Side-chain choices for a nanobody against a carrier domain-containing protein

The starting design is a nanobody (VHH) that sits on a mostly helical face of its target, a carrier domain-containing protein from the Rhizobium/Agrobacterium group. Every structure and effect on binding here comes from computation, not experiment.

Target: MEIGLIKDALTQGINDNFGILIADDNAGIPFRQISELNFDSLRALEFVEMVEILFDFRIDLYSDDVQTNFRDLNTLALLCKRKLDDAAVFTRA

Starting nanobody: QLQLVESGGGLVQAGGSMRLSCAASRNIARDVVGWHRQAPGKQRELVAKILGEFTLYADSVKGRFTISRDNTKNTVYLQMNSLKVEDTAVYYCAAHDPGLRKEYWGQGTQVTVSS

Modelled complex:
């Protein structure tokens, strides 16, 4: 899965769940600095749930370092790509 | 609020092909749509998922199955090639609406692969 498709899925999910459209040139702006998102600890857990549903993997708050990786759209997309790539490695048949 | 109806299942010889259809009662272009299956005595498992142009497959079907969507017909397809006996299961279509608050399931369609 290419990073661009992952970012598109995240952008659609954020818009559908929270009503915020993050333009590509704003992908590096921390979620906490986007006031319309009200990005606190509860909203971060809602983002975790969204990501798990979108990509069908589980996020461990500690081992996936949610505090660091849920910073902005770019860092989140890289985490998702890493998890999707790791799942393919572990489940090779 | 959303009805999903699977069709296209049946009996097929190993090595054969089959296409399942999931017809939706409304536009599902923004829904997260997937195919799941449950073999007798086993837990239900994800087979394939589609959201926009993003697709995901279980490793057991990768390279053999293709999920696709025709938004003009509100239909999601599962093309199954090179079928194996272990693909025998009831196949379910499932969708999460935009906002991911509600999950909808079809009734299932039986796929039986004989050797």
């Amino acid at each position: 899965m290419e990073i661009g498709l992952i970012k598109d899925a995240l952008t659609q999910g954020i818009n559908d769940n929270f009503g915020i459209l993050i333009a590509d040139d704003n992908a590096g702006i921390p979620f906490r600095q986007i006031s319309e998102l009200n990005f606190d600890s509860l909203r971060a857990l809602e983002f975790v749930e969204m990501v798990e549903i979108l990509f069908d993997f589980r996020i461990d708050l500690y081992s996936d370092d949610v505090q660091t990786n849920f910073r902005d759209l770019n860092t989140l997309a890289l985490l998702c790509k890493r998890k999707l790539d790791d799942a393919a490695v572990f489940t090779r048949a | 609020q959303l009805q999903l109806v699977e069709s296209g299942g049946g009996l097929v010889q190993a090595g054969g092909s089959m296409r399942l259809s999931c017809a939706a009662s409304r536009n599902i272009a923004r829904d997260v749509v997937g195919w799941h299956r449950q073999a007798p005595g086993k837990q239900r498992e994800l087979v394939a998922k589609i959201l926009g142009e993003f697709t995901l497959y279980a490793d057991s079907v990768k390279g053999r199955f293709t999920i696709s969507r025709d938004n003009t017909k509100n239909t999601v397809y599962l093309q199954m090639n090179s079928l194996k006996v272990e693909d025998t299961a009831v196949y379910y279509c499932a969708a999460h609406d935009p906002g991911l608050r509600k999950e909808y399931w079809g009734q299932g369609t039986q796929v039986t692969v004989s050797s």

Numbering runs sequentially along each chain and follows no antibody scheme. In the binder's CDR1, R30 reaches target Q12 and D16. In CDR2, K49 engages target I53 and D56, while L51 and F54 rest on a hydrophobic patch. CDR3 lays H96, P98 and L100 across target D16, N17, M50, I53 and L54. From the framework, L46 meets target D56 and D59 hydrogen-bonds to target T91. This design is the first incumbent, meaning the best so far, on which each candidate is built and against which it is judged.

1. The first candidate is F54W in CDR2, where the phenylalanine rests against target M1, F55 and L84. Following this mutation, the binder is predicted to bind much less tightly. No reliable pose emerges, so new contacts are unknown. Tryptophan is still aromatic and largely nonpolar, which suggests that its extra bulk is the problem.

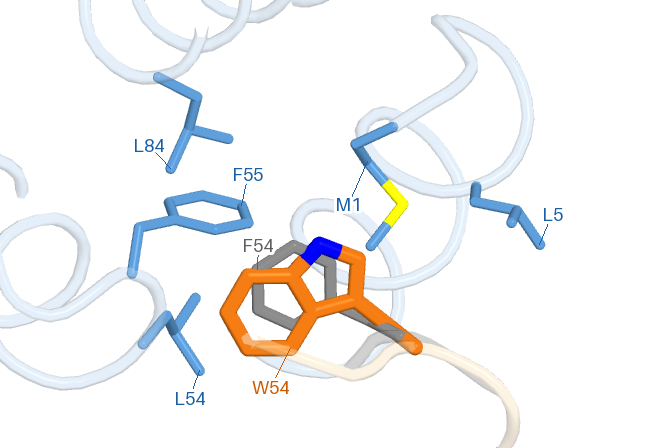
F54W overlaid on the earlier pose, with the old side chain in gray, the new one in orange and target M1, L5, L54, F55 and L84 in blue. These views use one predicted model apiece and draw its polar contacts as dashes; a bond that most other predictions lack is treated as absent in the text.

2. Next come R30K and V32I in CDR1. The arginine forms a salt bridge with target D16 and a backbone hydrogen bond to Q12, while the valine only grazes target I53 and L54. The predicted effect is a far looser hold, and the binder cannot be placed with confidence. Both swaps look conservative, but lysine has different hydrogen-bonding geometry and isoleucine needs more room. Either could matter.

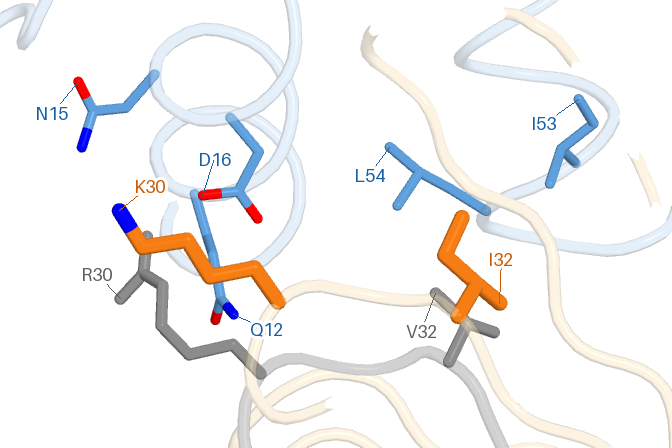
R30K and V32I beside target Q12, N15, D16, I53 and L54.

3. This candidate combines L51Q and T55S in CDR2. The leucine lies against target A9 and L54, and the threonine just reaches target M1. The variant is expected to bind far less tightly than the incumbent. There is no dependable structure to inspect. A polar amide may be a poor substitute for leucine on that nonpolar surface, although T55S could share the blame.

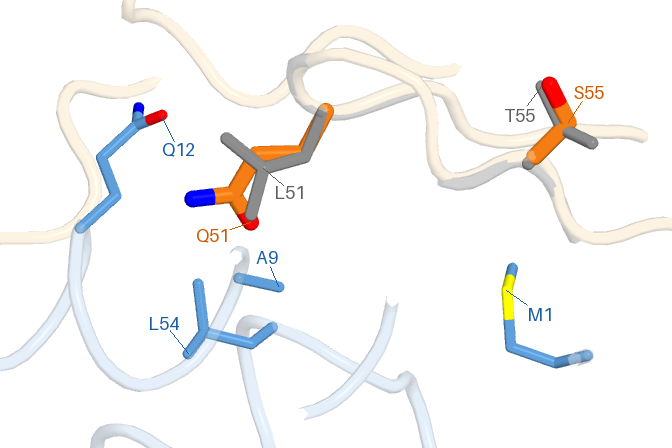
L51Q and T55S overlaid on the earlier pose, with target M1, A9, Q12 and L54.

4. V32M in CDR1 is paired with L100H in CDR3. The valine has only marginal contact with target I53 and L54, whereas the leucine nestles among target N17, M50, I53 and L54. What the pair produces is much weaker predicted binding, with no trustworthy pose. Histidine may be too polar for that mostly hydrophobic spot, or methionine too long for the valine's place.

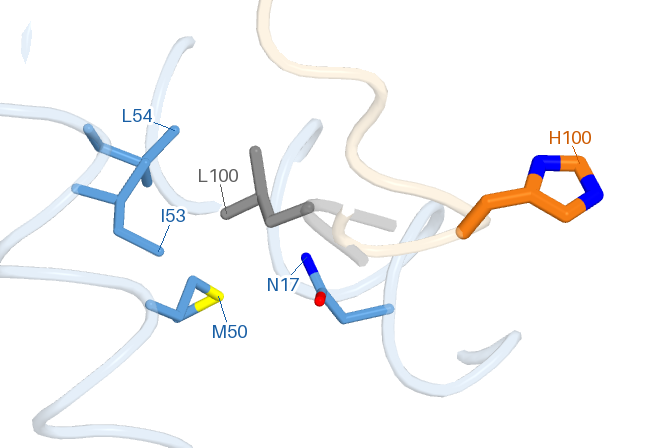
L100H overlaid on the earlier pose, with target N17, M50, I53 and L54.

5. E53L in CDR2 comes with L100N in CDR3. The glutamate brushes target L5, and the leucine again starts among target N17, M50, I53 and L54. As a result of these mutations, a great deal of predicted affinity is lost, and the binding geometry is uncertain. Both polar replacements of binder L100 accompany large losses, hinting that it should stay hydrophobic, but neither is tested alone.

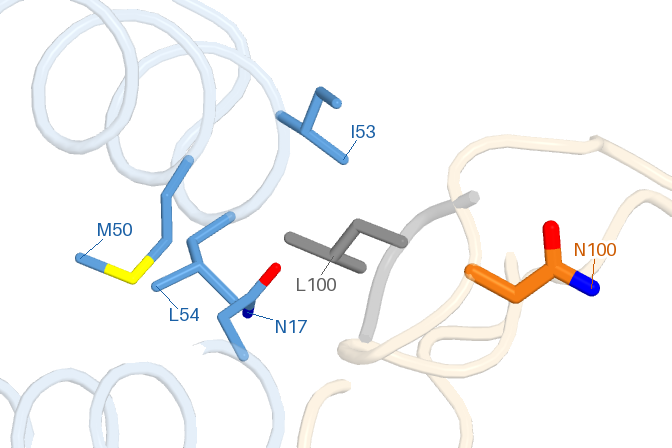
L100N on the earlier pose, surrounded by target N17, M50, I53 and L54.

6. P98L replaces a CDR3 proline that leans on target D16. With this mutation, the binder is predicted to bind more tightly, and it becomes the incumbent. Leucine keeps the contact with target D16 and extends to N17 and I53, probably filling space that the compact proline ring cannot reach. Elsewhere, binder R30, V32 and L56 settle against target D16, I53 and F55, respectively. In exchange, R30 loses its backbone hydrogen bond to target Q12, binder L51 leaves target A9, and binder F54 leaves target L84.

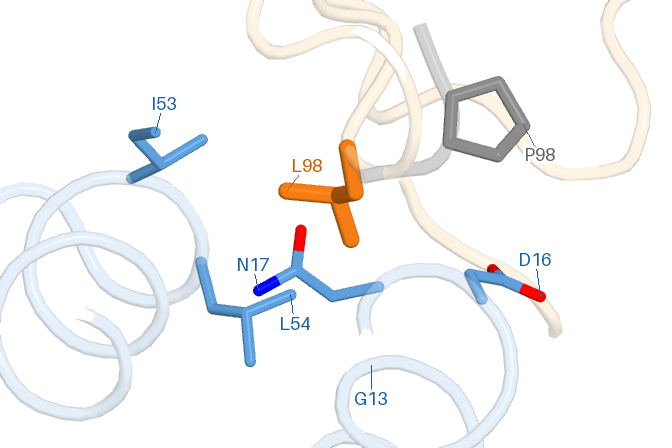
P98L, with the old binder overlaid on the new pose, near target G13, D16, N17, I53 and L54.

7. With L98 carried forward, the next mutation is F54E. The phenylalanine now touches target M1, A9 and F55. The computed hold on the target is far looser, and no convincing complex is found. The likely cost is putting a carboxylate, which prefers water, against a nonpolar patch while removing the ring that covers it.

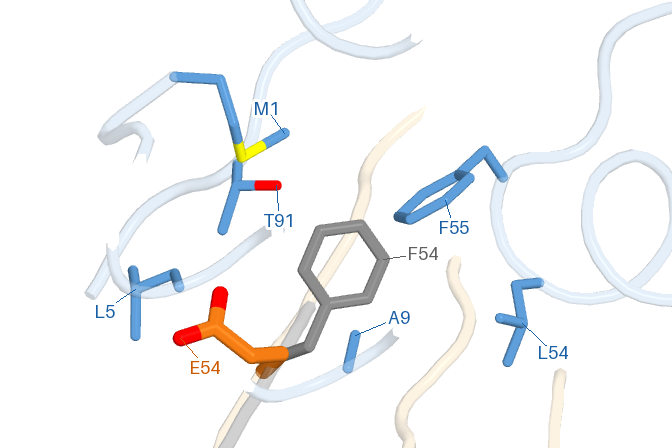
F54E overlaid on the earlier pose, with target M1, L5, A9, L54, F55 and T91.

8. F54G replaces the same ring, which lies on target M1, A9 and F55. This variant is predicted to bind much less tightly than the incumbent and also lacks a reliable pose. Glycine adds neither charge nor bulk, so the position seems to need some hydrophobic filling. Extra loop flexibility may contribute too.

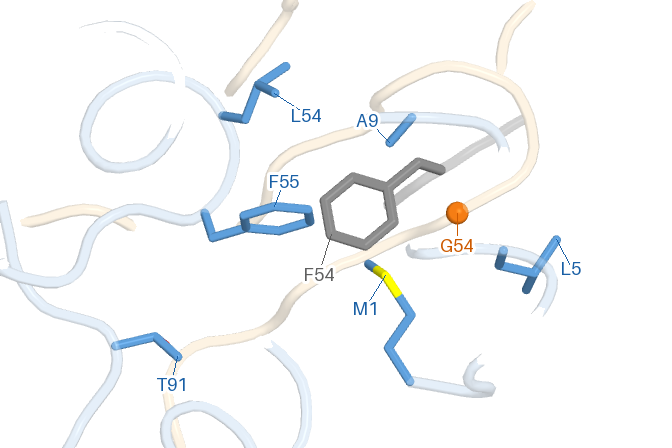
F54G near target M1, L5, A9, L54, F55 and T91.

9. V32D in CDR1 is combined with K49Q in CDR2. The valine sits against target I53, while the lysine hydrogen-bonds to that residue's backbone and forms a salt bridge with target D56. Together the mutations produce far weaker modelled binding. The pose is too uncertain to read, but both are plausible culprits: aspartate brings charge to a hydrophobic contact, and neutral glutamine cannot make the salt bridge.

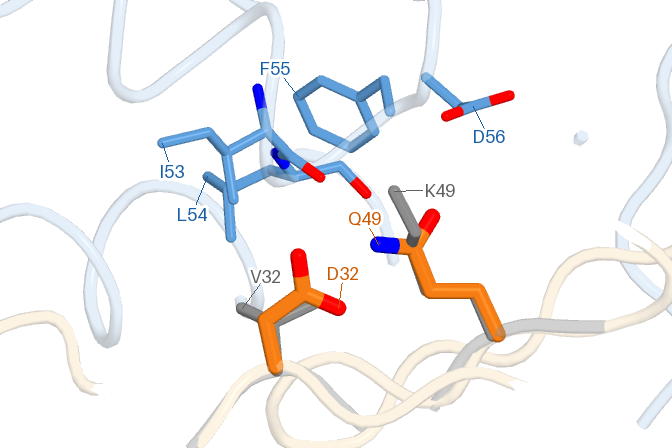
K49Q and V32D overlaid on the earlier pose, with target I53, L54, F55 and D56.

10. L51Y changes a CDR2 leucine that, in the incumbent, rests on target Q12. The result is a large gain in predicted affinity, and Y51 is carried forward. The tyrosine covers target A9, Q12, G13 and L54, and hydrogen-bonds to D16 and to the backbone of Q12 and G13. Binder F54 regains target L84, while R30 gives up its salt bridge with target D16. Tyrosine probably suits this site because the small alanine and glycine leave room for a flat ring against the helix, with polar partners within reach.

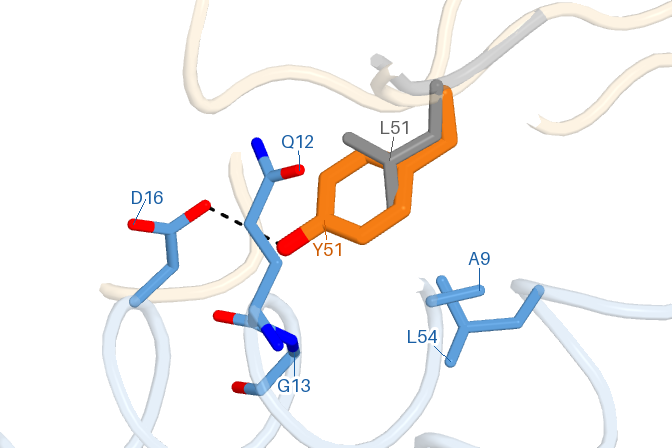
L51Y against target A9, Q12, G13, D16 and L54.

11. G52Y and F54L arrive together in CDR2. The glycine hardly reaches target Q12, and the phenylalanine contacts target M1, A9, F55, L84 and T91. Following these mutations, the binder is expected to bind more tightly, so both enter the incumbent. Y52 lies against target Q12 and D16 and hydrogen-bonds to each. Binder L54 keeps target M1, A9 and F55 and trades L84 and T91 for L5. The R30 salt bridge returns, and binder L98 touches target D16 but lets go of I53. Plausibly the tyrosine adds polar contacts while the leucine preserves hydrophobic cover, though neither can be credited separately.

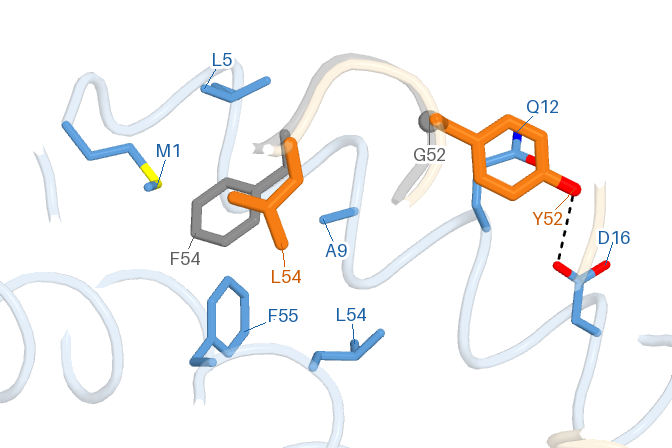
F54L and G52Y with target M1, L5, A9, Q12, D16, L54 and F55.

12. This candidate carries K49H in CDR2 and H96V in CDR3. The lysine bonds to target D56 and the backbone of I53, and H96 rests on I53 as well. The predicted effect is a looser hold, so neither is kept. H49 hydrogen-bonds to the backbone of target L54 instead and makes no salt bridge, while V96 maintains the I53 contact. Binder Y51 loses target A9, and L98 shifts from target D16 to I53. The missing charge pair is a likely explanation, but H96V cannot be ruled out.

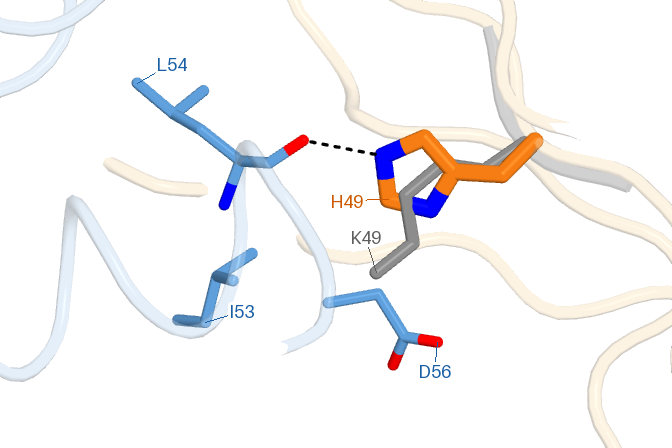
K49H beside target I53, L54 and D56.

13. R30N replaces the CDR1 arginine that lies against target D16 and forms a salt bridge with it. The variant is predicted to bind about as tightly as the incumbent, which stays in place. Asparagine still touches D16, without the charge pairing. That bridge appears dispensable here, perhaps because binder Y51 and Y52 already hydrogen-bond to the same aspartate.

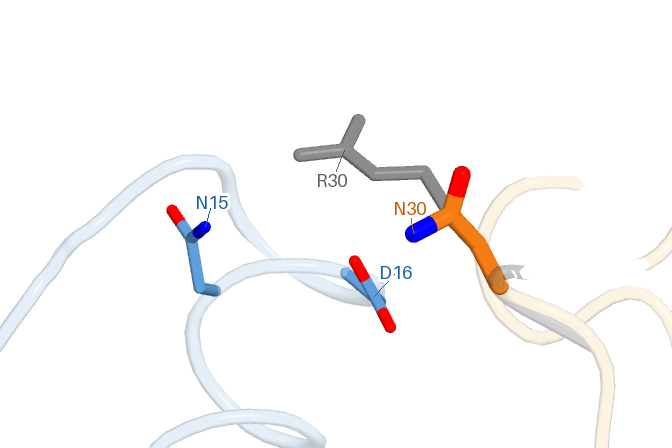
R30N next to target N15 and D16.

14. E53W changes the CDR2 glutamate that skims target L5. What it produces is weaker computed binding, and E53 stays. The tryptophan spreads over target L5, D8 and A9 and hydrogen-bonds to the L5 backbone. Meanwhile, binder Y51 loses its packing against target A9, and Y52 its packing against target D16. The big ring may be making its own contacts at the expense of more valuable ones next door.

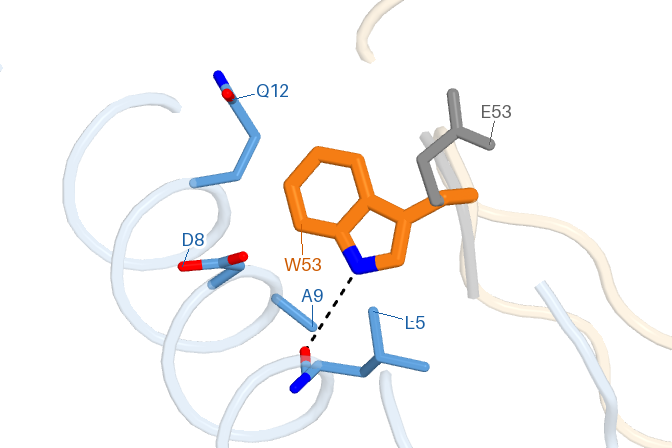
E53W with target L5, D8, A9 and Q12.

15. R101S alters a CDR3 arginine that leans on target E46 and forms a salt bridge with target E49. Predicted affinity is neither appreciably gained nor lost, and the incumbent is retained. Serine makes only glancing contact with E49, while binder L98 recovers target I53. That packing may compensate, or the salt bridge may be worth little in competition with water.

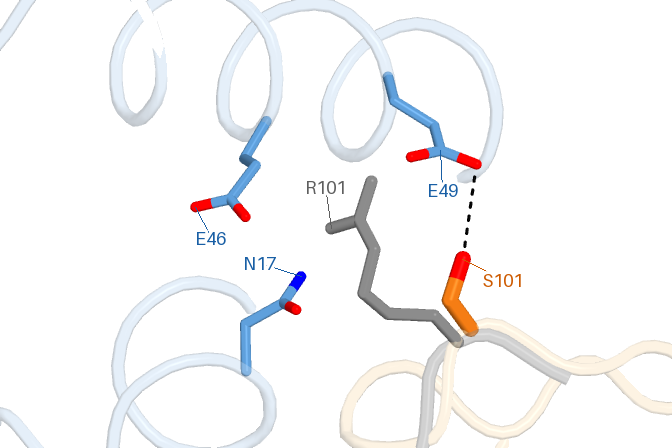
R101S near target N17, E46 and E49.

16. E53D and L56H are both in CDR2, where the glutamate grazes target L5 and the leucine sits against target F55. Following these mutations, the binder is predicted to bind far less tightly. D53 remains at the fringe of target L5, but H56 contacts target D56 instead of F55. Binder K49 also gains packing against D56, and Y51 loses target A9. Losing the hydrophobic contact with F55 seems the likelier cause, although E53D could also disturb the loop.

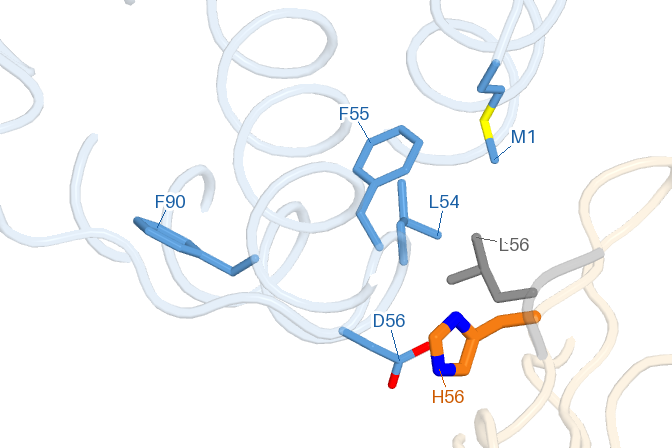
L56H with target M1, L54, F55, D56 and F90.

The best design overall is candidate 11, which carries L51Y, G52Y, F54L and P98L. It is predicted to bind far more tightly than the starting nanobody, and its interface is modelled with confidence.

Final nanobody: QLQLVESGGGLVQAGGSMRLSCAASRNIARDVVGWHRQAPGKQRELVAKIYYELTLYADSVKGRFTISRDNTKNTVYLQMNSLKVEDTAVYYCAAHDLGLRKEYWGQGTQVTVSS

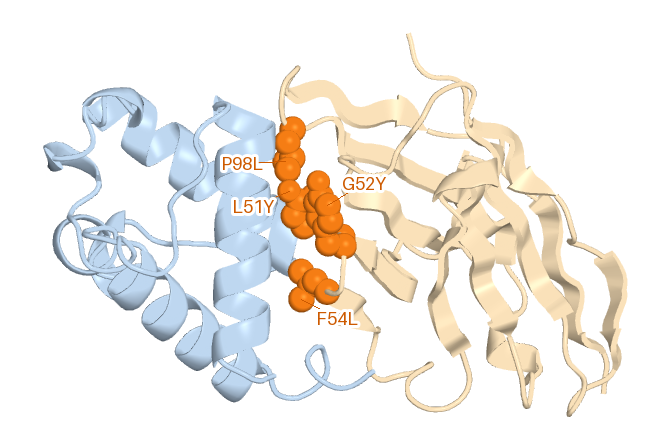
The whole final complex, with the target in pale blue, the binder in pale orange and the side chains that differ from the start as orange spheres.

So what does this target want? The predictions favor side chains that can both pack and hydrogen-bond along the target helix bearing A9, Q12, G13 and D16. Tyrosine at binder position 51 is the clearest case, with tyrosine at 52 supported as part of a pair. Leucine is preferred to proline at binder 98, beside target D16 and N17. Binder 54 calls for a hydrophobe the size of leucine or phenylalanine against target M1, A9 and F55.

On the less direct evidence of paired mutations, the predictions also favor keeping binder K49 opposite target D56, V32 against target I53, L56 against target F55, and leucine at binder 100. The salt bridges from binder R30 and R101 each look optional in the final design. Avoid tryptophan, glutamate or glycine at binder 54, tryptophan at binder 53, and polar replacements at the hydrophobic contacts.